Mutating an antibody Fv against a PemK/MazF family toxin

A lysine on a loop of the target, a type II toxin-antitoxin system PemK/MazF family toxin, was the most distinctive residue of the site: a long, positively charged side chain close in sequence to a phenylalanine and a tyrosine. All structures and binding changes described here were computed from modelled interfaces, and none was measured.

Target: MMKDGTTANQREIVLVPFPFSDLSTQKKRPALIISNNEFNKHSEDVICCMITSNPQVQESCVKITQKDLESGKLFYDSKIKPSRLFILNKRIIDKHLGFLSKEKSLLVQEEIKKLIFVD

Starting Fv: VH: EVQLVESGGGLVQPGGSLRLSCAASEIFSDNSLTRWVRQAPGKGLEWVSDIFSDGTTQYADSVKGRFSISRDNSKNTMYLQMSDLRAEDTAVYYCARITEDDGRPTLVWGQGTTVTVSS VL: DIQMTQSPASLSASVGDRVTISCQASQDIYSWLNWYQHKPGRAPKLLIFDASKLYTGVPSRFSGSGSGTHFTLTISSLQPEDIATYYCLQDYSSPLTFGGGTKVEIK

Here is the predicted structure of the unmutated complex.
Amino acid sequence: MMKDGTTANQREIVLVPFPFSDLSTQKKRPALIISNNEFNKHSEDVICCMITSNPQVQESCVKITQKDLESGKLFYDSKIKPSRLFILNKRIIDKHLGFLSKEKSLLVQEEIKKLIFVD
Amino acid sequence: EVQLVESGGGLVQPGGSLRLSCAASEIFSDNSLTRWVRQAPGKGLEWVSDIFSDGTTQYADSVKGRFSISRDNSKNTMYLQMSDLRAEDTAVYYCARITEDDGRPTLVWGQGTTVTVSS
Amino acid sequence: DIQMTQSPASLSASVGDRVTISCQASQDIYSWLNWYQHKPGRAPKLLIFDASKLYTGVPSRFSGSGSGTHFTLTISSLQPEDIATYYCLQDYSSPLTFGGGTKVEIK
Repeated sequence: MMKDGTTANQREIVLVPFPFSDLSTQKKRPALIISNNEFNKHSEDVICCMITSNPQVQESCVKITQKDLESGKLFYDSKIKPSRLFILNKRIIDKHLGFLSKEKSLLVQEEIKKLIFVD
Repeated sequence: EVQLVESGGGLVQPGGSLRLSCAASEIFSDNSLTRWVRQAPGKGLEWVSDIFSDGTTQYADSVKGRFSISRDNSKNTMYLQMSDLRAEDTAVYYCARITEDDGRPTLVWGQGTTVTVSS
Repeated sequence: DIQMTQSPASLSASVGDRVTISCQASQDIYSWLNWYQHKPGRAPKLLIFDASKLYTGVPSRFSGSGSGTHFTLTISSLQPEDIATYYCLQDYSSPLTFGGGTKVEIK
């Protein structure tokens, strides 16, 4: 079933089924869209970072809370995991959760750059 | 089961101040936000203020600069400090606690407390 | 600020009738639309969240639909206990805003 609002924008936080299959899955997880809008416009897919509220996450992350959203709500203090990049089909986006601030989005970009730096 | 009890309403003169309290029977979870909603006599519902777990506050334009929402987790109590009160602030004030899990909210309301601003 | 225009302001229907209430947002709020029932002297009661999802314990005769800017609340078979004022609320962007309300009565 195609959802209205399949347009997806950079810095958007979305709710997606996990594992990234159809919307009949038992679990849904937030994800940050990091791909730029030119890519998003011409692709069926977007590039995302995983978001978790798990306090036990030990890997490098970018902390976000409600104050870092331009719109929408975050009930849990959360962590963006720059090392958890994945491709997501726009059609399986369940809900728009809001937009992350440009400042925090730039921090995520810098962490990704560190990970993919060519020696 | 969480229960909320508002207190602190009463009669006050224009320009005066009141502090409303909303006491919770259980400690606040780290995934909760608190909301104040009011209804003036003969009027509809009006959102007043939210406070999120990270301390972020939001206010209706009609009360911005005059009202201050706060939360004391050690006392399981939320507060609405109202200053420079006006006749149009006369209303029943309801507090609510909203938590969210897996995209589903749980909402608890208090019984309401009445504020009357009159000479 | 996002303005919520709710219609009709009031309606009167018979028990068993299908009732539809609409709510229009002044800008895209995606699915961040809630429906509340409010009776005098009582706290508001959440019926529908996220535009279309039924809140726990709410009778299945209540349903919501819509996304973006246009939303509806439907009561499939009006019951006497449904006499109340109904409000939509957008909670996407601060300040949060209610619609003007729809008073539902039994004729």

Numbering runs sequentially along each chain. Binder residues are marked VH or VL, and unmarked residues belong to the target. The lysine, Lys73, lay between the two antibody chains, with VH covering Thr65, Gln66, Phe75 and Tyr76, and VL covering Ser71, Gly72 and the strand from Lys95 to Leu97. Each candidate was built on the current lead, initially the starting Fv, and compared with it.

With VH D54Q and VH T56Q, the binder was predicted to bind less tightly. In CDR-H2, VH Asp54 had hydrogen-bonded to Thr65 and to the backbone of Gln66 and Lys67. The longer glutamine gave up those bonds and rested against Asp77, while VH Gln56 touched Gln66 as the threonine had. The lost bonds were a plausible cause, although the mutations were not tested separately. Neither was kept.

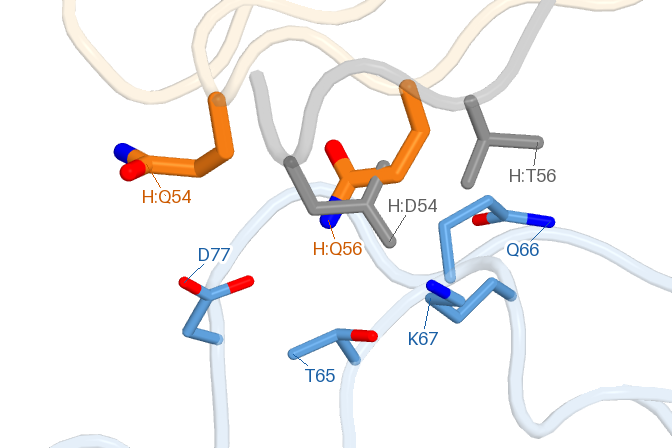
VH D54Q and VH T56Q near Thr65, Gln66, Lys67 and Asp77, with old side chains in gray, new ones in orange and target residues in blue. These views use one predicted model apiece and draw its polar contacts as dashes; a bond that most other predictions lack is treated as absent in the text.

The binder was next altered by VH D101V and VL W32E, and its predicted grip loosened greatly. VL Trp32 in CDR-L1 had lain against Gly72, Lys73, Lys95 and Leu97 and hydrogen-bonded to the His96 backbone, whereas VH Asp101 had only grazed Tyr76. The candidate had no reliable pose and was dropped. Replacing a broad ring with a small charged group seemed the likelier source of trouble.

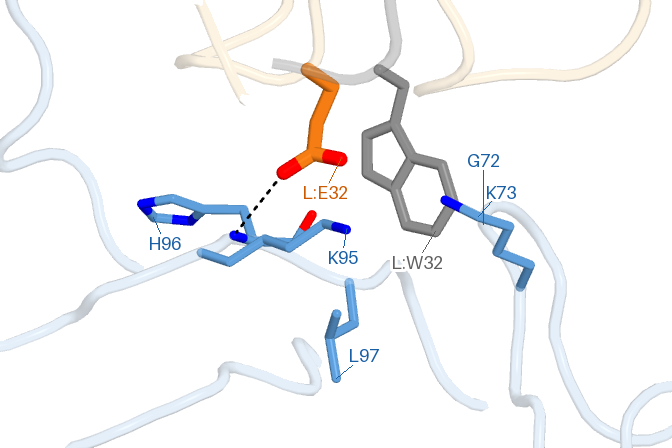
VL W32E among Gly72, Lys73, Lys95, His96 and Leu97.

VH Q58Y with VL D91E counted as a predicted upgrade to binding. VH Gln58 had hardly reached Gln66, but the tyrosine lay against it and formed a hydrogen bond. In CDR-L3, VL Glu91 kept the aspartate's salt bridge and backbone hydrogen bond to Lys73. The new contacts came from the tyrosine, though the longer acid may also have helped. This candidate became the current lead.

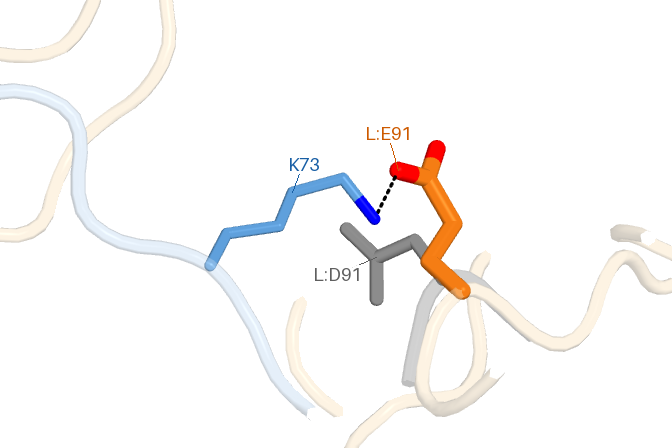
VL D91E beside Lys73.

With VL E91L, the binder was expected to bind far less tightly. Leucine is close to glutamate in size but cannot form a salt bridge, and no dependable pose emerged. Since this was the only mutation, it suggested that Lys73 needed a countercharge at this position. The glutamate stayed.

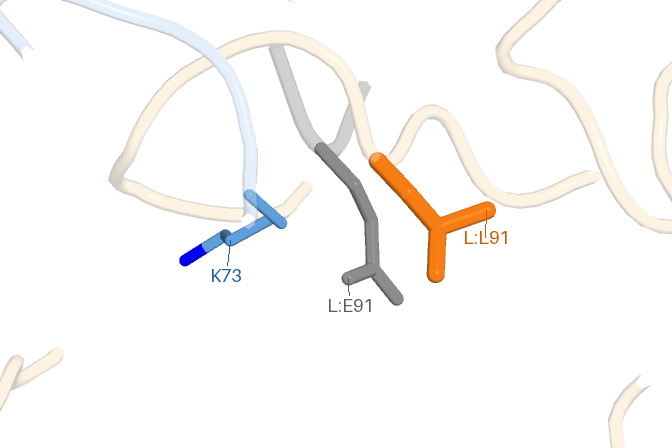
VL E91L beside Lys73.

The binder was then altered by VH Y58R, which loosened its modelled grip. Arginine only brushed Gln66, losing the tyrosine's close contact and hydrogen bond. Elsewhere, VL Glu91 lost its backbone hydrogen bond to Lys73, and VH Glu100 gained one to Tyr76. A flat ring apparently suited Gln66 better than a flexible, charged chain, and the tyrosine was retained.

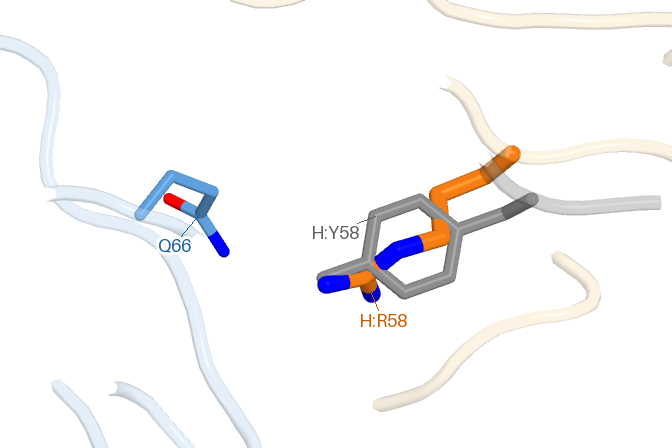
VH Y58R beside Gln66.

VH F52L, VH T56E, VL Y30T and VL L96Q together amounted to a large predicted downgrade. VH Phe52 had contacted Gln66 and Lys73, VH Thr56 had touched Gln66, VL Tyr30 had rested on His96, and VL Leu96 had skimmed Lys73. The new complex could not be placed with confidence. Removing aromatic rings from both chains may have cost too much contact, but no single mutation could be blamed, and all were discarded.

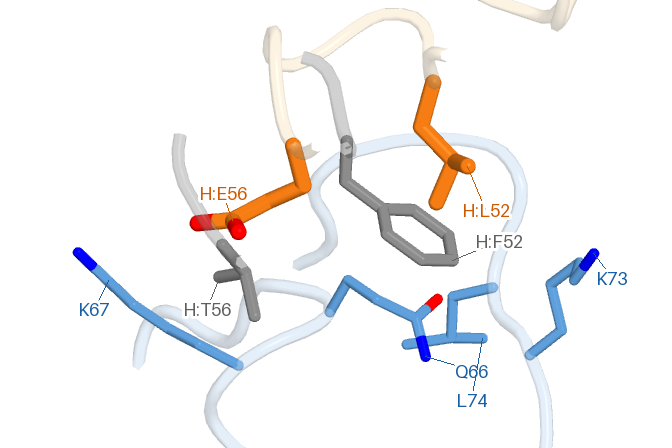
VH F52L and VH T56E near Gln66, Lys67, Lys73 and Leu74.

With VH S53W and VL Y92D, the binder appeared in the model to bind much less tightly. VL Tyr92 had fitted against Ser71, Gly72 and His96, hydrogen-bonding to each, in the case of Gly72 backbone to backbone. The pose shifted, leaving VL Asp92 bonded to Ser24 and Thr25 and near the like charge of Asp22. VH Trp53 reached Leu15, Pro30, Phe75, Tyr76 and Leu97, where serine had merely grazed Phe75, but VH hydrogen bonds to Tyr76 and Lys67 disappeared. The new hydrophobic contacts apparently could not replace the original fit, and the pair was dropped.

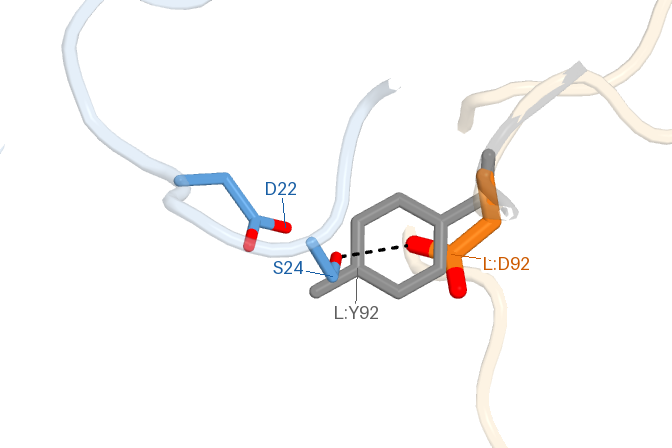
VL Y92D near Asp22 and Ser24, with the old binder laid onto the new pose.

The binder was altered by VL Y30F, and its predicted grip stayed about as it was. Phenylalanine rested on His96 just as tyrosine had, suggesting that the hydroxyl added little there. The current lead kept its tyrosine.

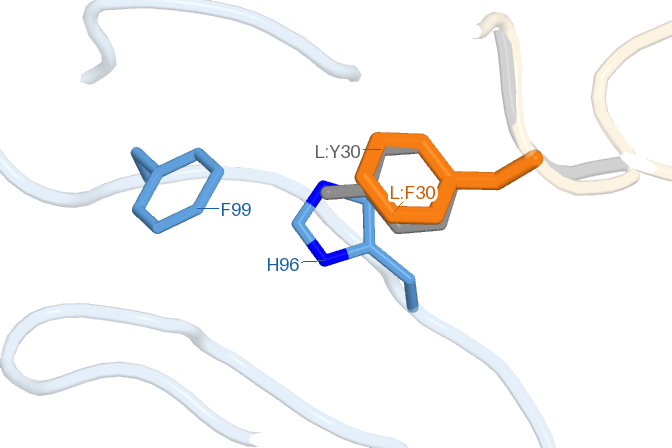
VL Y30F near His96 and Phe99.

VH Y58E, VH E100L, VL Y30V and VL Y92F made for a severe downgrade in computed binding. The original side chains had met Gln66, Phe75, His96 and the Ser71 region, respectively. The mutations removed the rings at VH 58 and VL 30, the charge at VH 100 and the hydroxyl at VL 92. Without a trustworthy pose, their effects could not be separated, and none was carried forward.

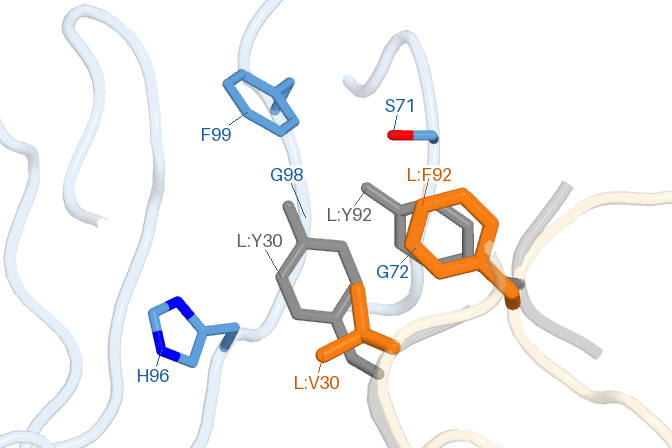
VL Y92F and VL Y30V near Ser71, Gly72, His96 and Phe99.

With VH I98P, the binder was predicted to bind far less tightly. This CDR-H3 isoleucine had pressed against Phe75, whereas proline met Tyr76 in a shifted pose. VH Asn31 moved from Tyr76 to Asp77, VH Ser32 came against Tyr76, and VH Leu33 left Lys73. Proline may have both removed hydrophobic support for Phe75 and distorted the loop. The isoleucine stayed.

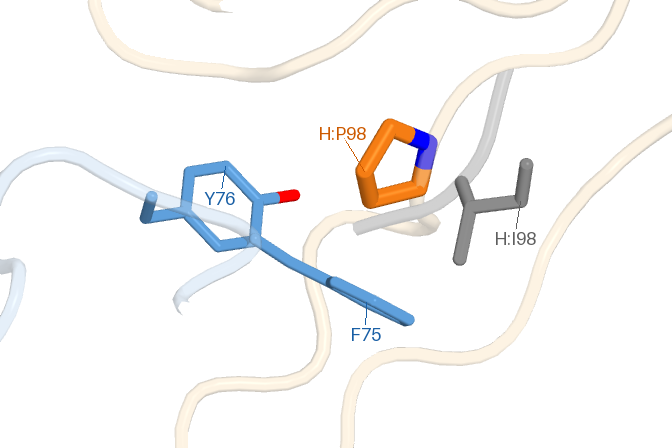
VH I98P near Phe75 and Tyr76, with the old binder laid onto the new pose.

The binder was altered in the same loop by VH E100P, and its expected grip loosened. Proline kept the glutamate's contact with Phe75 and added Tyr76, while VL Tyr92 lost contact with Gly72. These small changes did not clearly explain the result. The proline was not kept.

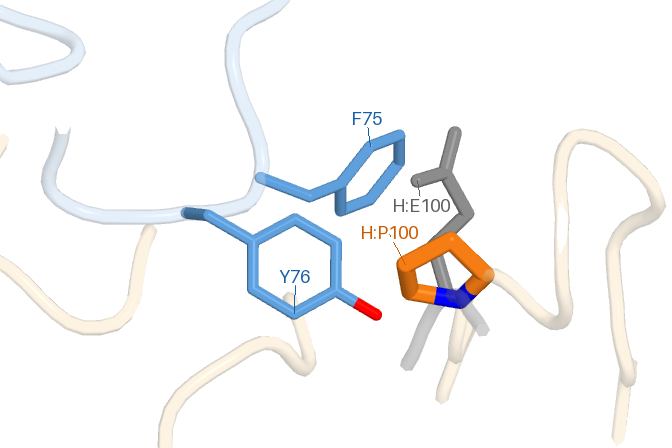
VH E100P beside Phe75 and Tyr76.

VH L33Y, VH F52N, VH Y58F and VL Y92T added up to a major predicted downgrade. VH Leu33 and VH Phe52 had both flanked Lys73, also touching Phe75 and Gln66, respectively, and the two tyrosines had hydrogen-bonded to the target. No convincing pose was found. Crowding at VH 33, the loss of rings or the loss of hydrogen bonds could each have contributed, and the candidate was set aside.

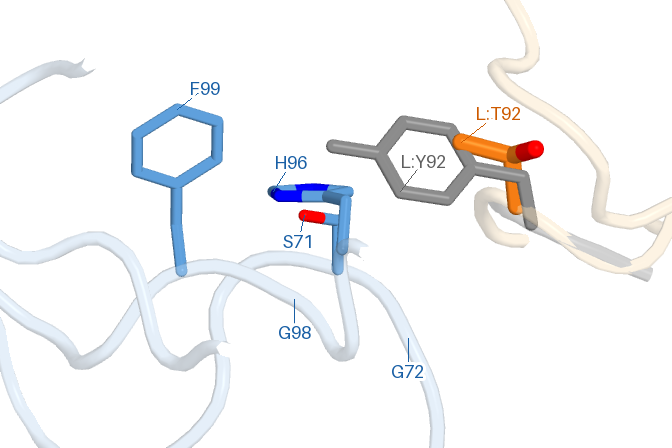
VL Y92T near Ser71, Gly72 and His96, with the variant laid onto the earlier design's pose.

With VL L96E, the binder was modelled to bind about as tightly as before. The leucine had scarcely touched Lys73, and glutamate gave the lysine another salt bridge. VH Asp102 also gained a hydrogen bond to the Lys28 backbone, but VL Tyr92 lost contacts with Gly72 and His96 and met Phe99 instead. Gains and losses may have cancelled, and the current lead stood.

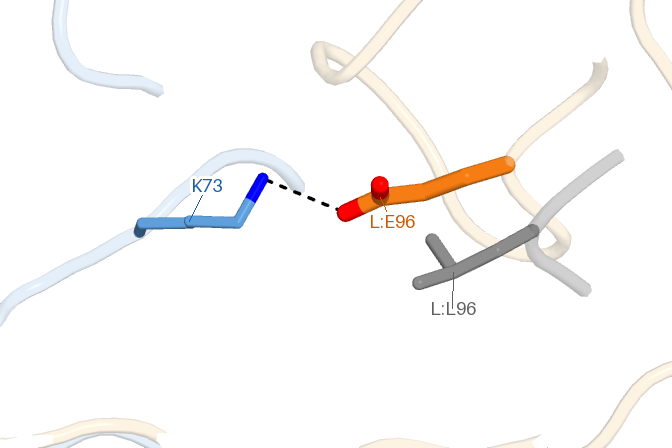
VL L96E beside Lys73.

The binder was altered by VL W32F, which tightened its predicted grip. The smaller ring gave up tryptophan's hydrogen bond to the His96 backbone and its contacts with Lys73 and Lys95, settling against His96, Leu97 and Gly98. In CDR-H3, VH Glu100 gained a salt bridge and VH Gly103 a backbone hydrogen bond to Lys95. VH Arg35 no longer sat near the like charge of Lys73, though VL Tyr30 left His96 and VL Glu91 lost its backbone bond to Lys73. Phenylalanine seemed to preserve hydrophobic contact while letting the loops reseat. This became the current lead.

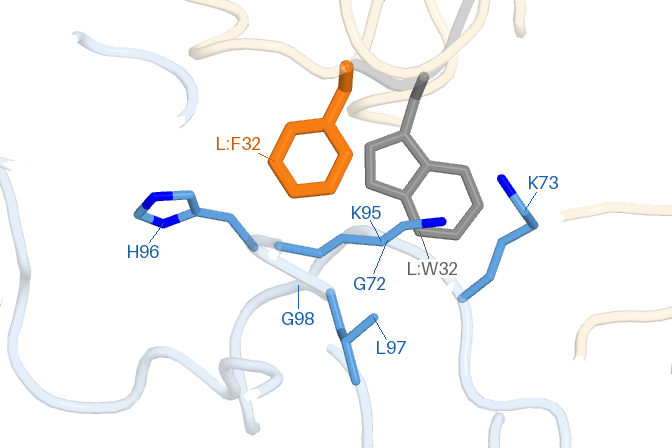
VL W32F near Lys73, Lys95, His96, Leu97 and Gly98.

VH D30P, VH F52W, VH D54S and VL S94Y came out as a predicted upgrade. VH Trp52 kept the contacts with Gln66 and Lys73 and extended to Phe75. VH Ser54 touched Thr65 without the aspartate's hydrogen bonds, so those were evidently dispensable in this setting. VH Pro30 grazed Phe75 as its predecessor had, and VL Tyr94 just reached Gln66. The pose shifted: VH Tyr58 now bonded to the Gln66 backbone, VL Tyr30 returned to His96, and VH Leu33 left Lys73. The larger ring at VH 52 was a plausible contributor but was never tested alone. All four mutations entered the current lead.

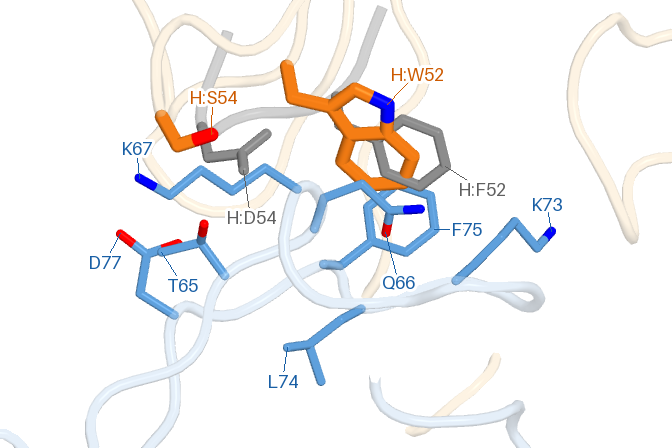
VH F52W and VH D54S near Thr65, Gln66, Lys73 and Phe75.

With VH E100L and VL E91D, the binder was expected to bind less tightly. VH Leu100 still lay against Phe75 and gained a backbone hydrogen bond to Tyr76, but neighbouring VH Asp101 lost its own bond to that tyrosine. VL Asp91 kept the salt bridge and fitted against Lys73. The contacts gave no clear reason for the decline, and both glutamates were retained.

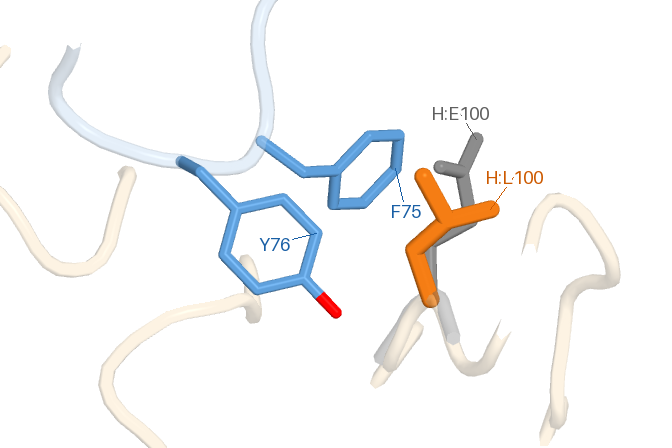
VH E100L beside Phe75 and Tyr76.

The best design carried VH D30P, F52W, D54S and Q58Y, with VL W32F, D91E and S94Y. It had a confidently modelled interface and was predicted to bind far better than the starting Fv.

Final Fv: VH: EVQLVESGGGLVQPGGSLRLSCAASEIFSPNSLTRWVRQAPGKGLEWVSDIWSSGTTYYADSVKGRFSISRDNSKNTMYLQMSDLRAEDTAVYYCARITEDDGRPTLVWGQGTTVTVSS VL: DIQMTQSPASLSASVGDRVTISCQASQDIYSFLNWYQHKPGRAPKLLIFDASKLYTGVPSRFSGSGSGTHFTLTISSLQPEDIATYYCLQEYSYPLTFGGGTKVEIK

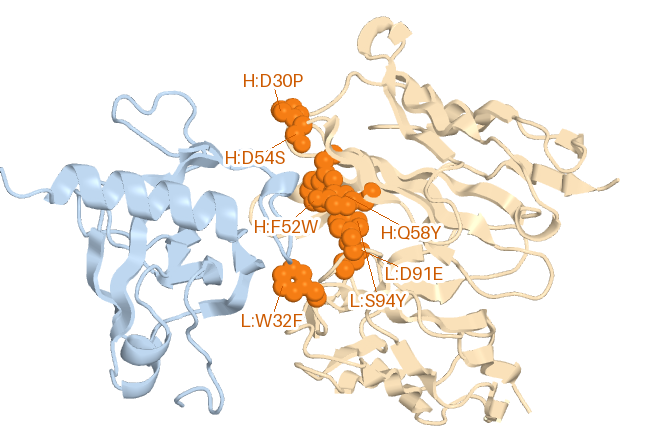
The whole final complex, with the target in pale blue, the binder in pale orange and the side chains that differ from the start as orange spheres.

For this target, the predictions favored an acid at VL 91 to pair with Lys73, flanked by aromatic rings: tryptophan at VH 52 and phenylalanine at VL 32, the latter also covering His96 and Leu97. The best design held Gln66 with a tyrosine at VH 58, and Ser71, Gly72 and His96 with a tyrosine at VL 92, although that residue was only ever changed alongside others. Either tyrosine or phenylalanine served at VL 30. Phe75 was met by hydrophobic side chains at VH 33 and VH 98 and by VH Glu100, while VH Asn31 and VH Asp101 hydrogen-bonded to Tyr76 and VL Asp50 paired with Lys95. The predictions gave no net reward for an extra acid beside Lys73. They disfavored leucine at VL 91, arginine at VH 58, proline at VH 98 or VH 100, and combinations that traded interface rings for smaller, non-aromatic side chains.